The binder covers a patch of D-aminoacyl-tRNA deacylase, from a Planctomycetota bacterium, made of exposed strands, the helices beside them and a few loops. The binding effects described here are predictions, judged from computer-built structures, and nothing has been measured.

Target sequence: MRALLQRVAWARVRGGQSEVVSIGPGLLVFLACLEGDGESEVDVLAKKVAEYRVFPDAEGRTNLSVQESEGEVLVISQFTLAADTRKGRRPSFSPALEPERAKELVNRFSSELAGKVSLVAQGFFGEEMEVELLNRGPATYFLEYPCASS

Starting binder, a 63-residue minibinder: RYTLLYDGGSEEAHRIWERVRRAHRIPRRRLRRGEPPTPEQRAELERLVAELRRISPVTLHYQ

Predicted structure:
């Protein structure tokens, strides 16, 4: 399971039917489920995202998690993070988990986060989406579980 | 304390969602002191969540 985190001043997502969701200061999370991912991978990665210290404390050091800073989280399913990009000029999505199971795991991920952080919003699974954000830093982090050698 | 889970909605629901987010936020000075939201702030949050819930699903958790 892969998560790309962006530290944001705000983020907003629009779906295909004028659906909208937004957050203020916090994390925008692009989430991808891979073949072999299950509930264990979800629970471990959700905890890791909630606790990852990327927010400045009173002294300006990155010593606070989104949980500790009372930040907001927007979760967007982004299966393209599962792409195998090692060959050619075309991504392969064979490592990606099938959509029905991936939807279940993304919903579980957001629910686990909602038990740990003050506010969680979700994007629109399986839809084309327009994503707006102000990355504050900039600060972008790639988290995964299980961990890979890279 | 209360936590929120929301899956988005219409432009109308979004306007209420923005008010919910503002009502949910702990003022910075209270956050620095580790103080909980005031009873007035909690009541406003619960009212706005009830208003949003009439037209879009939203989950309010107590921890």
């Amino acid at each position: 399971m892969r998560a790309l985190l962006q530290r944001v001043a705000w983020a907003r997502v629009r779906g295909g039917q004028s659906e909208v969701v937004s957050i203020g200061p916090g994390l925008l999370v692009f989430l991808a489920c891979l073949e072999g991912d299950g509930e264990s991978e979800v629970d471990v990665l959700a905890k890791k995202v909630a606790e990852y210290r990327v927010f400045p404390d009173a002294e300006g050091r990155t010593n606070l998690s989104v949980q500790e800073s009372e930040g907001e989280v927007l979760v967007i399913s982004q299966f393209t993070l599962a792409a195998d990009t090692r060959k050619g000029r075309r991504p392969s999505f064979s490592p990606a988990l099938e959509p029905e199971r991936a939807k279940e795991l993304v919903n579980r991920f957001s629910s686990e986060l909602a038990g740990k952080v003050s506010l969680v919003a979700q994007g629109f699974f399986g839809e084309e989406m327009e994503v707006e954000l102000l990355n504050r830093g900039p600060a972008t982090y790639f988290l995964e579980y299980p961990c890979a050698s890279s | 304390r209360y936590t929120l889970l929301y899956d988005g909605g219409s432009e109308e629901a979004h306007r209420i969602w923005e008010r919910v987010r503002r009502a949910h936020r702990i003022p910075r000075r209270r956050l620095r002191r580790g103080e909980p939201p005031t009873p007035e702030q909690r009541a406003e949050l619960e009212r706005l969540v009830a208003e949003l819930r009439r037209i879009s699903p939203v989950t309010l958790h107590y921890q």

In the starting model, the binder's first strand pairs with the target strand running through V120, while its first helix lies across the target's V20 to I23. Each mutant is compared with the baseline, the best design so far. Residues belong to the binder unless marked as the target's.

Problem: What does Y2F+L4Y+Q63H do to the binder's strands?

Solution: It is predicted to be very harmful, and no reliable complex emerges. In the baseline, L4 makes backbone hydrogen bonds with target S118 and V120 and rests on target L119. Q63 bonds to the backbone of target G115, and Y2 only grazes the target. Tyrosine may crowd the strand pairing, though no edit is isolated.

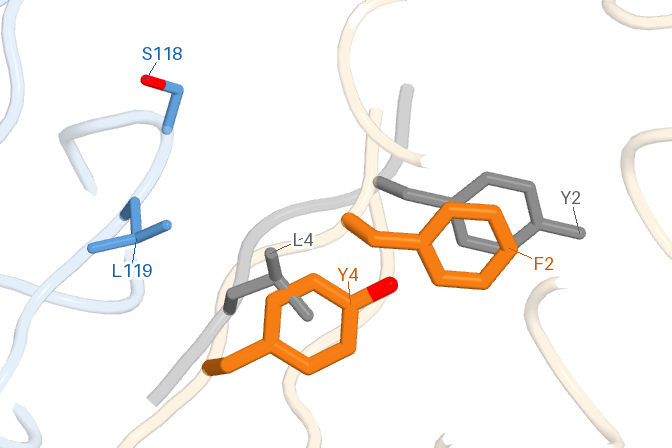
L4Y and Y2F near target S118 and L119, with old side chains gray, new ones orange and target residues blue. Throughout, dashed lines are the polar contacts of just the one model drawn; the description keeps to bonds found in a majority of the models.

Problem: How does S10P+E18D, in a loop and the first helix, fare?

Solution: It comes out far behind in the prediction, with no dependable placement. S10 only brushes target S18, while E18 hydrogen-bonds to target S22. Proline could distort the loop, or the shorter aspartate could suit the helix less well.

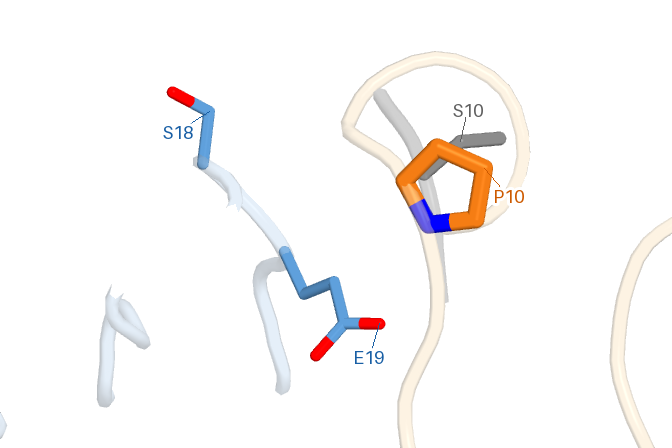
S10P beside target S18 and E19.

Problem: What follows from T3Y+E11Q+E18T?

Solution: The prediction puts it far behind, and its binding position is uncertain. Three polar contacts are at stake: T3 with the backbone of target A114, E11 with target R14, and E18 with target S22. Glutamine lacks the charge for E11's salt bridge, which may be part of the cost.

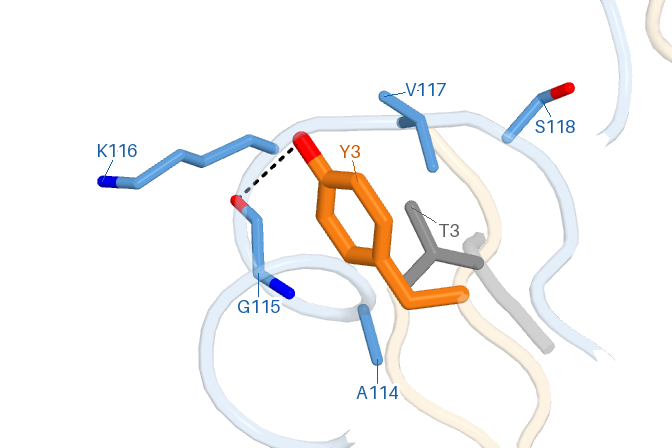
T3Y with target residues A114 through S118.

Problem: What happens with L5Y alone, in the first strand?

Solution: It is predicted to be harmful. L5 lies against target A114 and V120, a nonpolar spot suited to leucine. The tyrosine version cannot be placed with confidence, so its contacts offer no explanation.

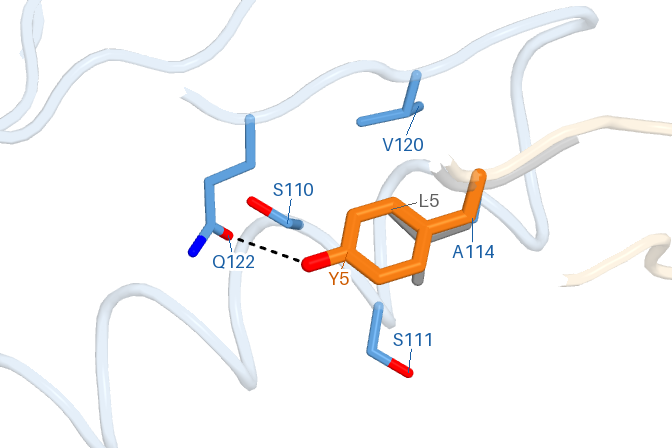
L5Y among target S110, S111, A114, V120 and Q122.

Problem: What does G9A, one added methyl group, do in the loop after that strand?

Solution: This mutant comes out far behind in the prediction and has no trustworthy bound arrangement. G9 forms a backbone hydrogen bond with target V20. Glycine probably allows a close approach, or a backbone bend, that a side chain hinders.

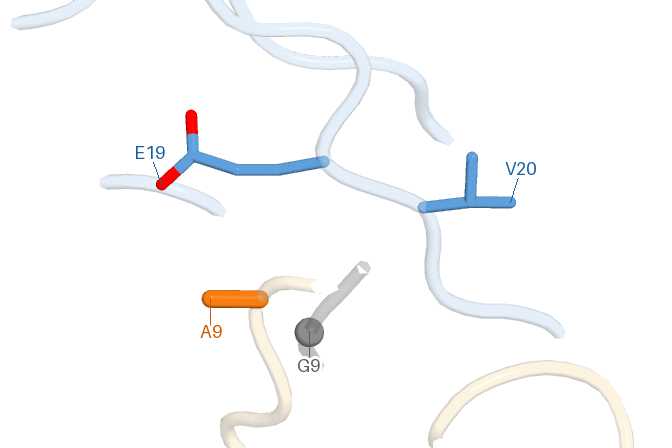
G9A, laid onto the earlier design's pose, near target E19 and V20.

Problem: How does the threonine trio D7T+G9T+H24T compare?

Solution: It is predicted to be harmful, leaving the docking unresolved. D7 hydrogen-bonds to target Q122, and H24, in the helix, touches target S118 and bonds to its backbone. Losing G9 could be enough, given the alanine result.

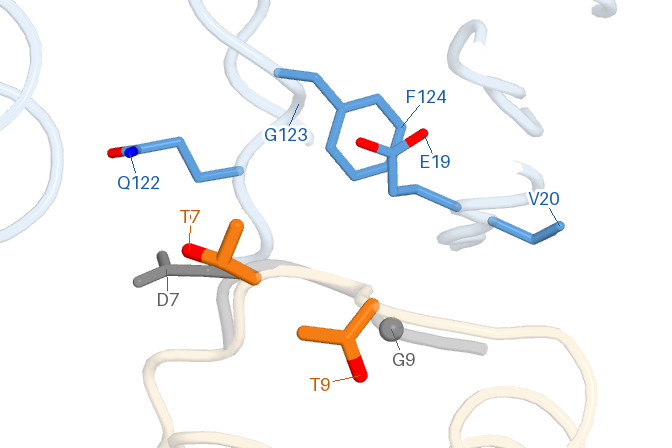
G9T and D7T with target E19, V20, Q122 and F124.

Problem: Where does G9K+S10T+R21Y land?

Solution: Far behind in the prediction, without a credible complex. Besides the loop glycine, it replaces R21, which lies along target I23 and L119 and forms a salt bridge with target E72. Tyrosine could offer packing there, but no positive charge. The edits' separate costs are unknown.

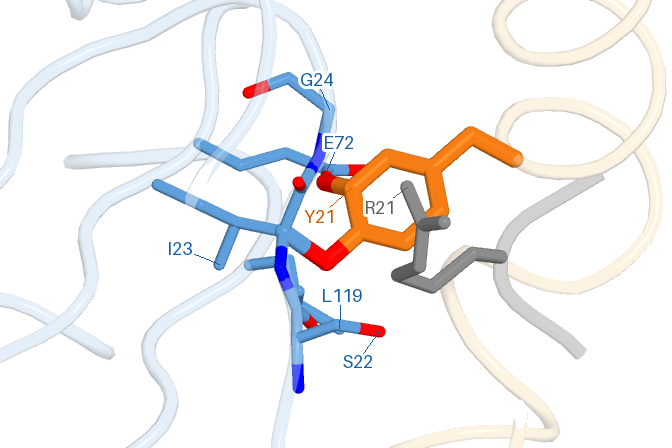
R21Y near target S22, I23, E72 and L119.

Problem: What is the effect of D7Q, just past the first strand?

Solution: It is predicted to be helpful and becomes the baseline. Aspartate's hydrogen bond to target Q122 gives way to light contact with target N107, Q122 and F124, and T3 loses its bond to target A114. These contacts don't explain the gain; perhaps a neutral side chain is easier to accommodate here.

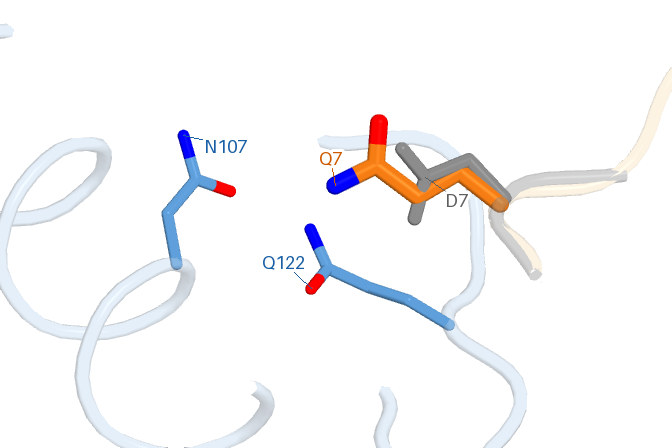
D7Q beside target N107 and Q122.

Problem: What does reversing a helix charge with E18R do?

Solution: The edit is predicted to be very harmful. Glutamate hydrogen-bonds to target S22, whereas arginine hardly reaches it. H14 and R21 take up bonds to that serine and T3 regains its own bond, so the contacts leave the large drop unexplained. Extra positive charge on an arginine-rich helix may contribute.

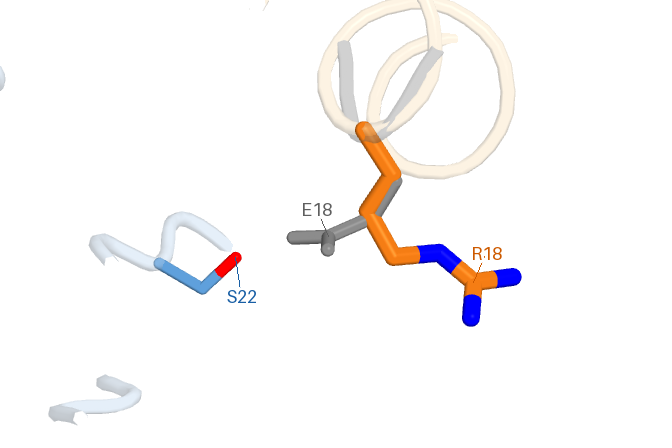
E18R next to target S22.

Problem: How does L4I+S10G+E18W perform?

Solution: It comes out far behind in the prediction, with no convincing fit. Isoleucine branches close to the backbone where L4 meets target L119, glycine loosens the loop, and tryptophan puts bulk where E18 bonds to target S22. Any of these might be responsible.

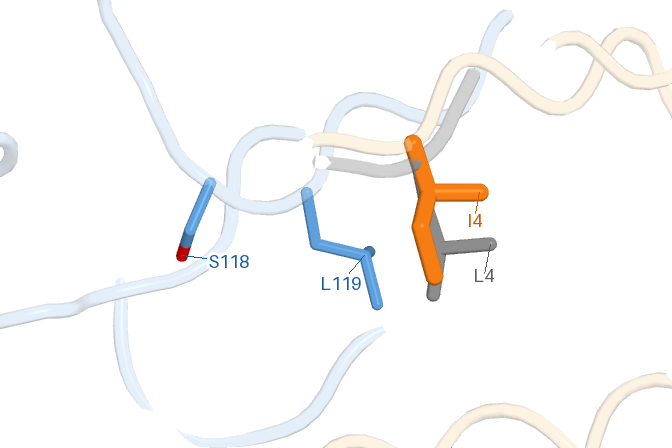
L4I with target S118 and L119.

Problem: What comes of H14F+H24L+L31E, all along the first helix?

Solution: Together they are predicted to be harmful. F14 covers target V20, V21 and S22 as histidine does, and L24 touches target L119 in place of S118. E31 loses leucine's contact with target E70, possibly through repulsion between like charges. New contacts from R28 and R32 to that glutamate do not appear to compensate.

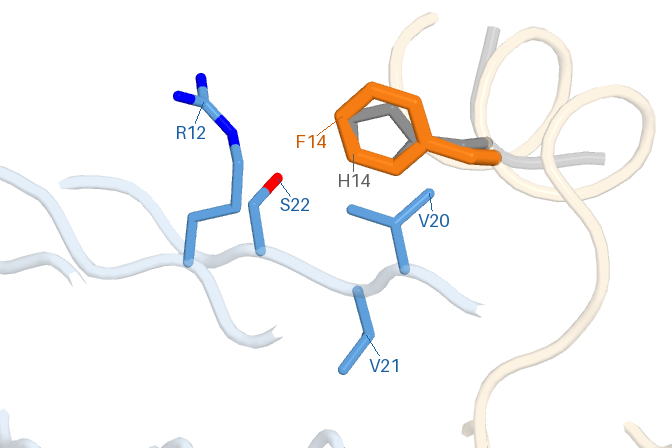
H14F near target R12, V20, V21 and S22.

Problem: What about L5I+E11D+H24R?

Solution: The mutant is predicted to be very harmful, and where it sits is unclear. L5 now rests on target S110 and V120, E11 pairs with target R14, and H24 leans on target S118. Isoleucine and aspartate keep the old chemistry but change shape or reach, which may matter, as may arginine's length and charge.

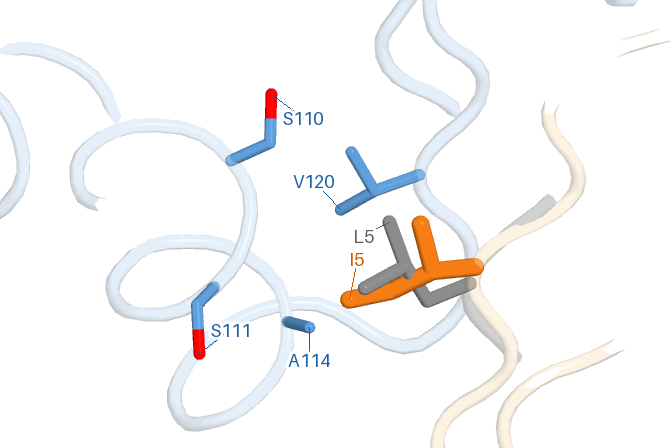
L5I among target S110, S111, A114 and V120.

Problem: How does L5Y+P27V+Y62R fare with Q7 in place?

Solution: It comes out ahead in the prediction, and all three edits carry forward. Y5 keeps leucine's packing on target S110 and V120 and adds a hydrogen bond to target Q122. Neither position 27 nor 62 holds a lasting target contact, but replacing proline may steady the helix, where R28 gains a salt bridge with target E72. E18 and L31 lose their links to target S22 and E70. Since L5Y alone fell behind earlier, tyrosine's value seems to depend on Q7 or the accompanying edits.

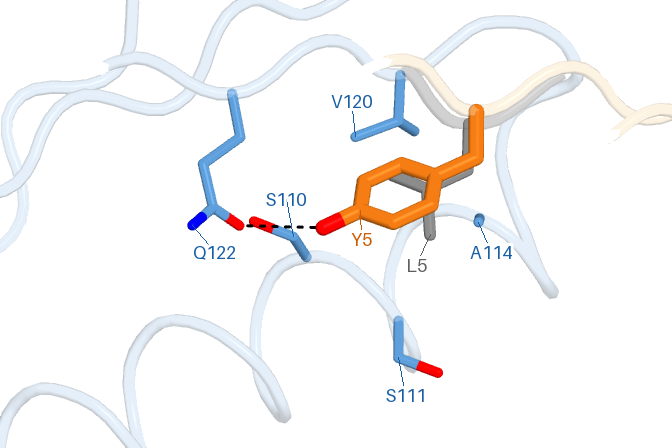
L5Y with target S110, S111, A114, V120 and Q122.

Problem: What does H14F+W17Y+R28N change?

Solution: It is predicted to be harmless but no better, so the baseline stays. F14 keeps histidine's contacts. Y17 preserves tryptophan's bond to the backbone of target S22, while touching target V21 instead of L119. N28 gives up arginine's links to target E70 and E72, but R1 gains a salt bridge to target E70. Gains and losses may cancel.

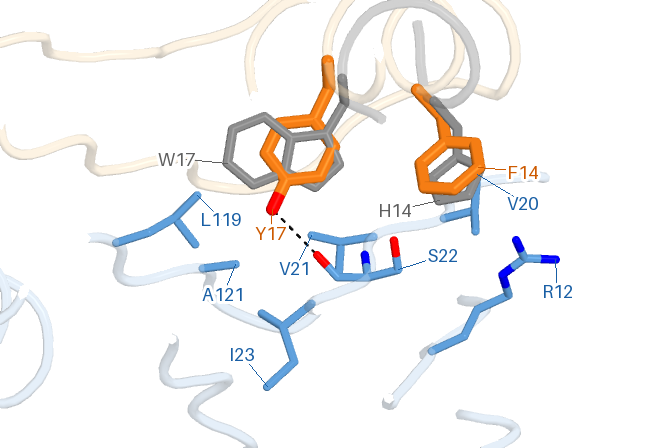
H14F and W17Y near target V20 through I23 and L119.

Problem: How do the smaller side chains of Y5T+H24L do?

Solution: They come out far behind in the prediction. T5 reaches only target A114, losing tyrosine's contacts with target S110, V120 and Q122. L24 keeps target L119 but loses S118, and R28 switches from target E72 to E70. Reduced coverage on both sides of the paired strands is a plausible cause.

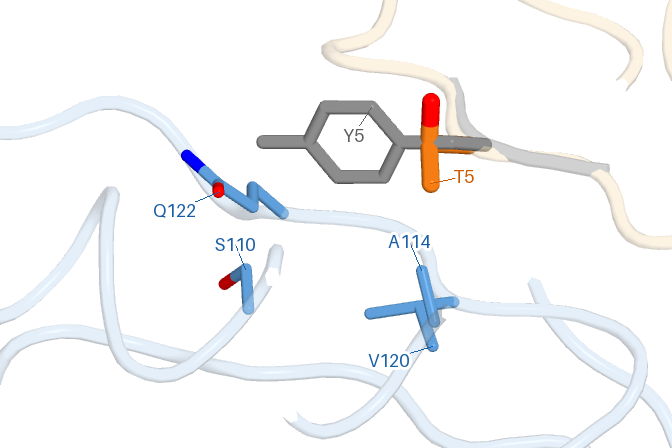
Y5T near target S110, A114, V120 and Q122.

Problem: What results from P57K+H61S, in a later loop and the second strand?

Solution: The pair is predicted to be helpful and joins the baseline. Neither position has a persistent target contact, before or after. Y5 gains contact with target S111, while T3 loses contact with target A114. The benefit is probably indirect, perhaps through the binder's own fold.

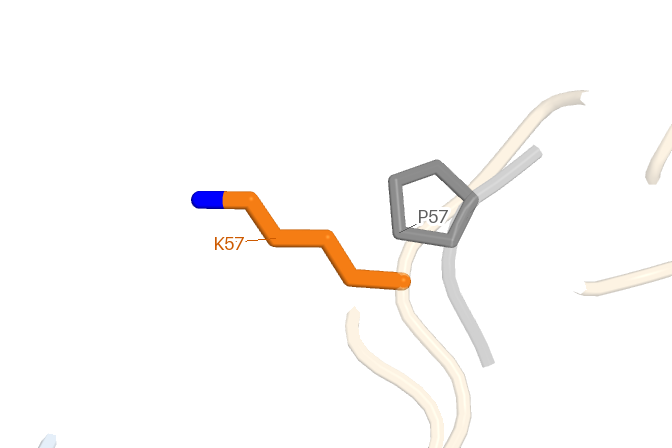
P57K, with no target residue close enough to draw.

Problem: What does L4W+E11D+H24V do?

Solution: It is predicted to be very harmful, and the complex is left undefined. Tryptophan may overcrowd L4's place against target L119. Aspartate shortens E11, which pairs with target R14 and makes a backbone bond to target S18. Valine may not span target S118 and L119 as H24 does. The blame cannot be divided.

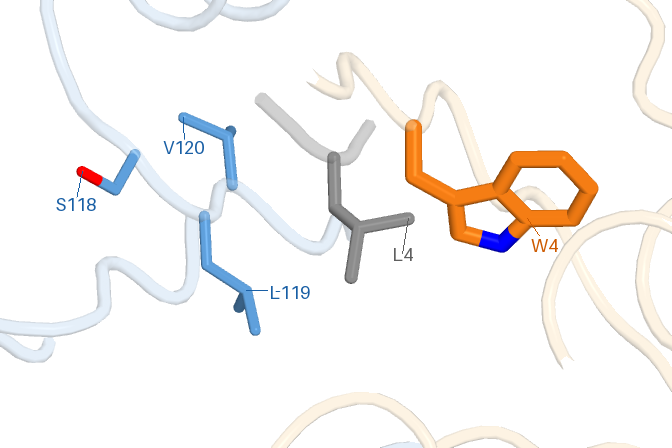
L4W, laid onto the earlier design's pose, with target S118, L119 and V120.

The best design overall carries L5Y+D7Q+P27V+P57K+H61S+Y62R. It comes out far ahead of the start in the prediction, with a confidently modelled interface.

Final sequence: RYTLYYQGGSEEAHRIWERVRRAHRIVRRRLRRGEPPTPEQRAELERLVAELRRISKVTLSRQ

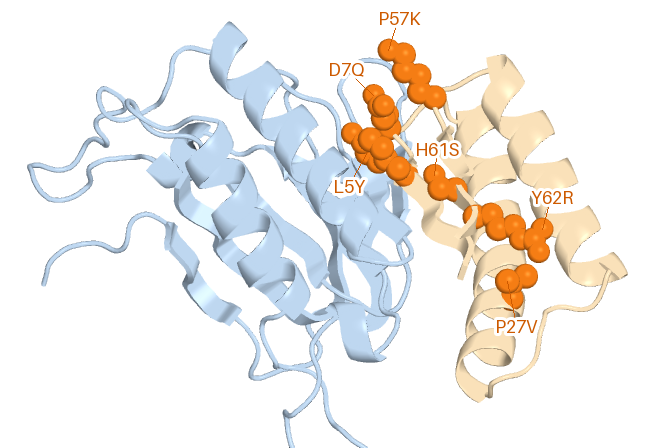
The final complex, target pale blue and binder pale orange, with side chains that differ from the start as orange spheres.

For this target, the predictions favor a binder strand whose L4 and Y6 pair with the backbone of target S118, V120 and Q122, followed by a loop with glycine at 9 against target V20. Glutamine is preferred to aspartate at 7. In the improved background, tyrosine at 5 spans the target's helix and strand and bonds to target Q122.

Along the binder's helix, they favor rings at 14 and 17 over target V20 to S22 and L119, with some latitude in which ring, and histidine at 24 against target S118 and L119. Opposite charges flank this packing: E11 meets target R14, while R21 and the seemingly more replaceable R28 meet target E72. Positions off the interface are also worth varying.

The clearest things to avoid are a side chain at 9 and arginine at 18. Every mutant altering L4, S10, E11, R21 or H24 also falls behind in the prediction, although those edits never appear alone.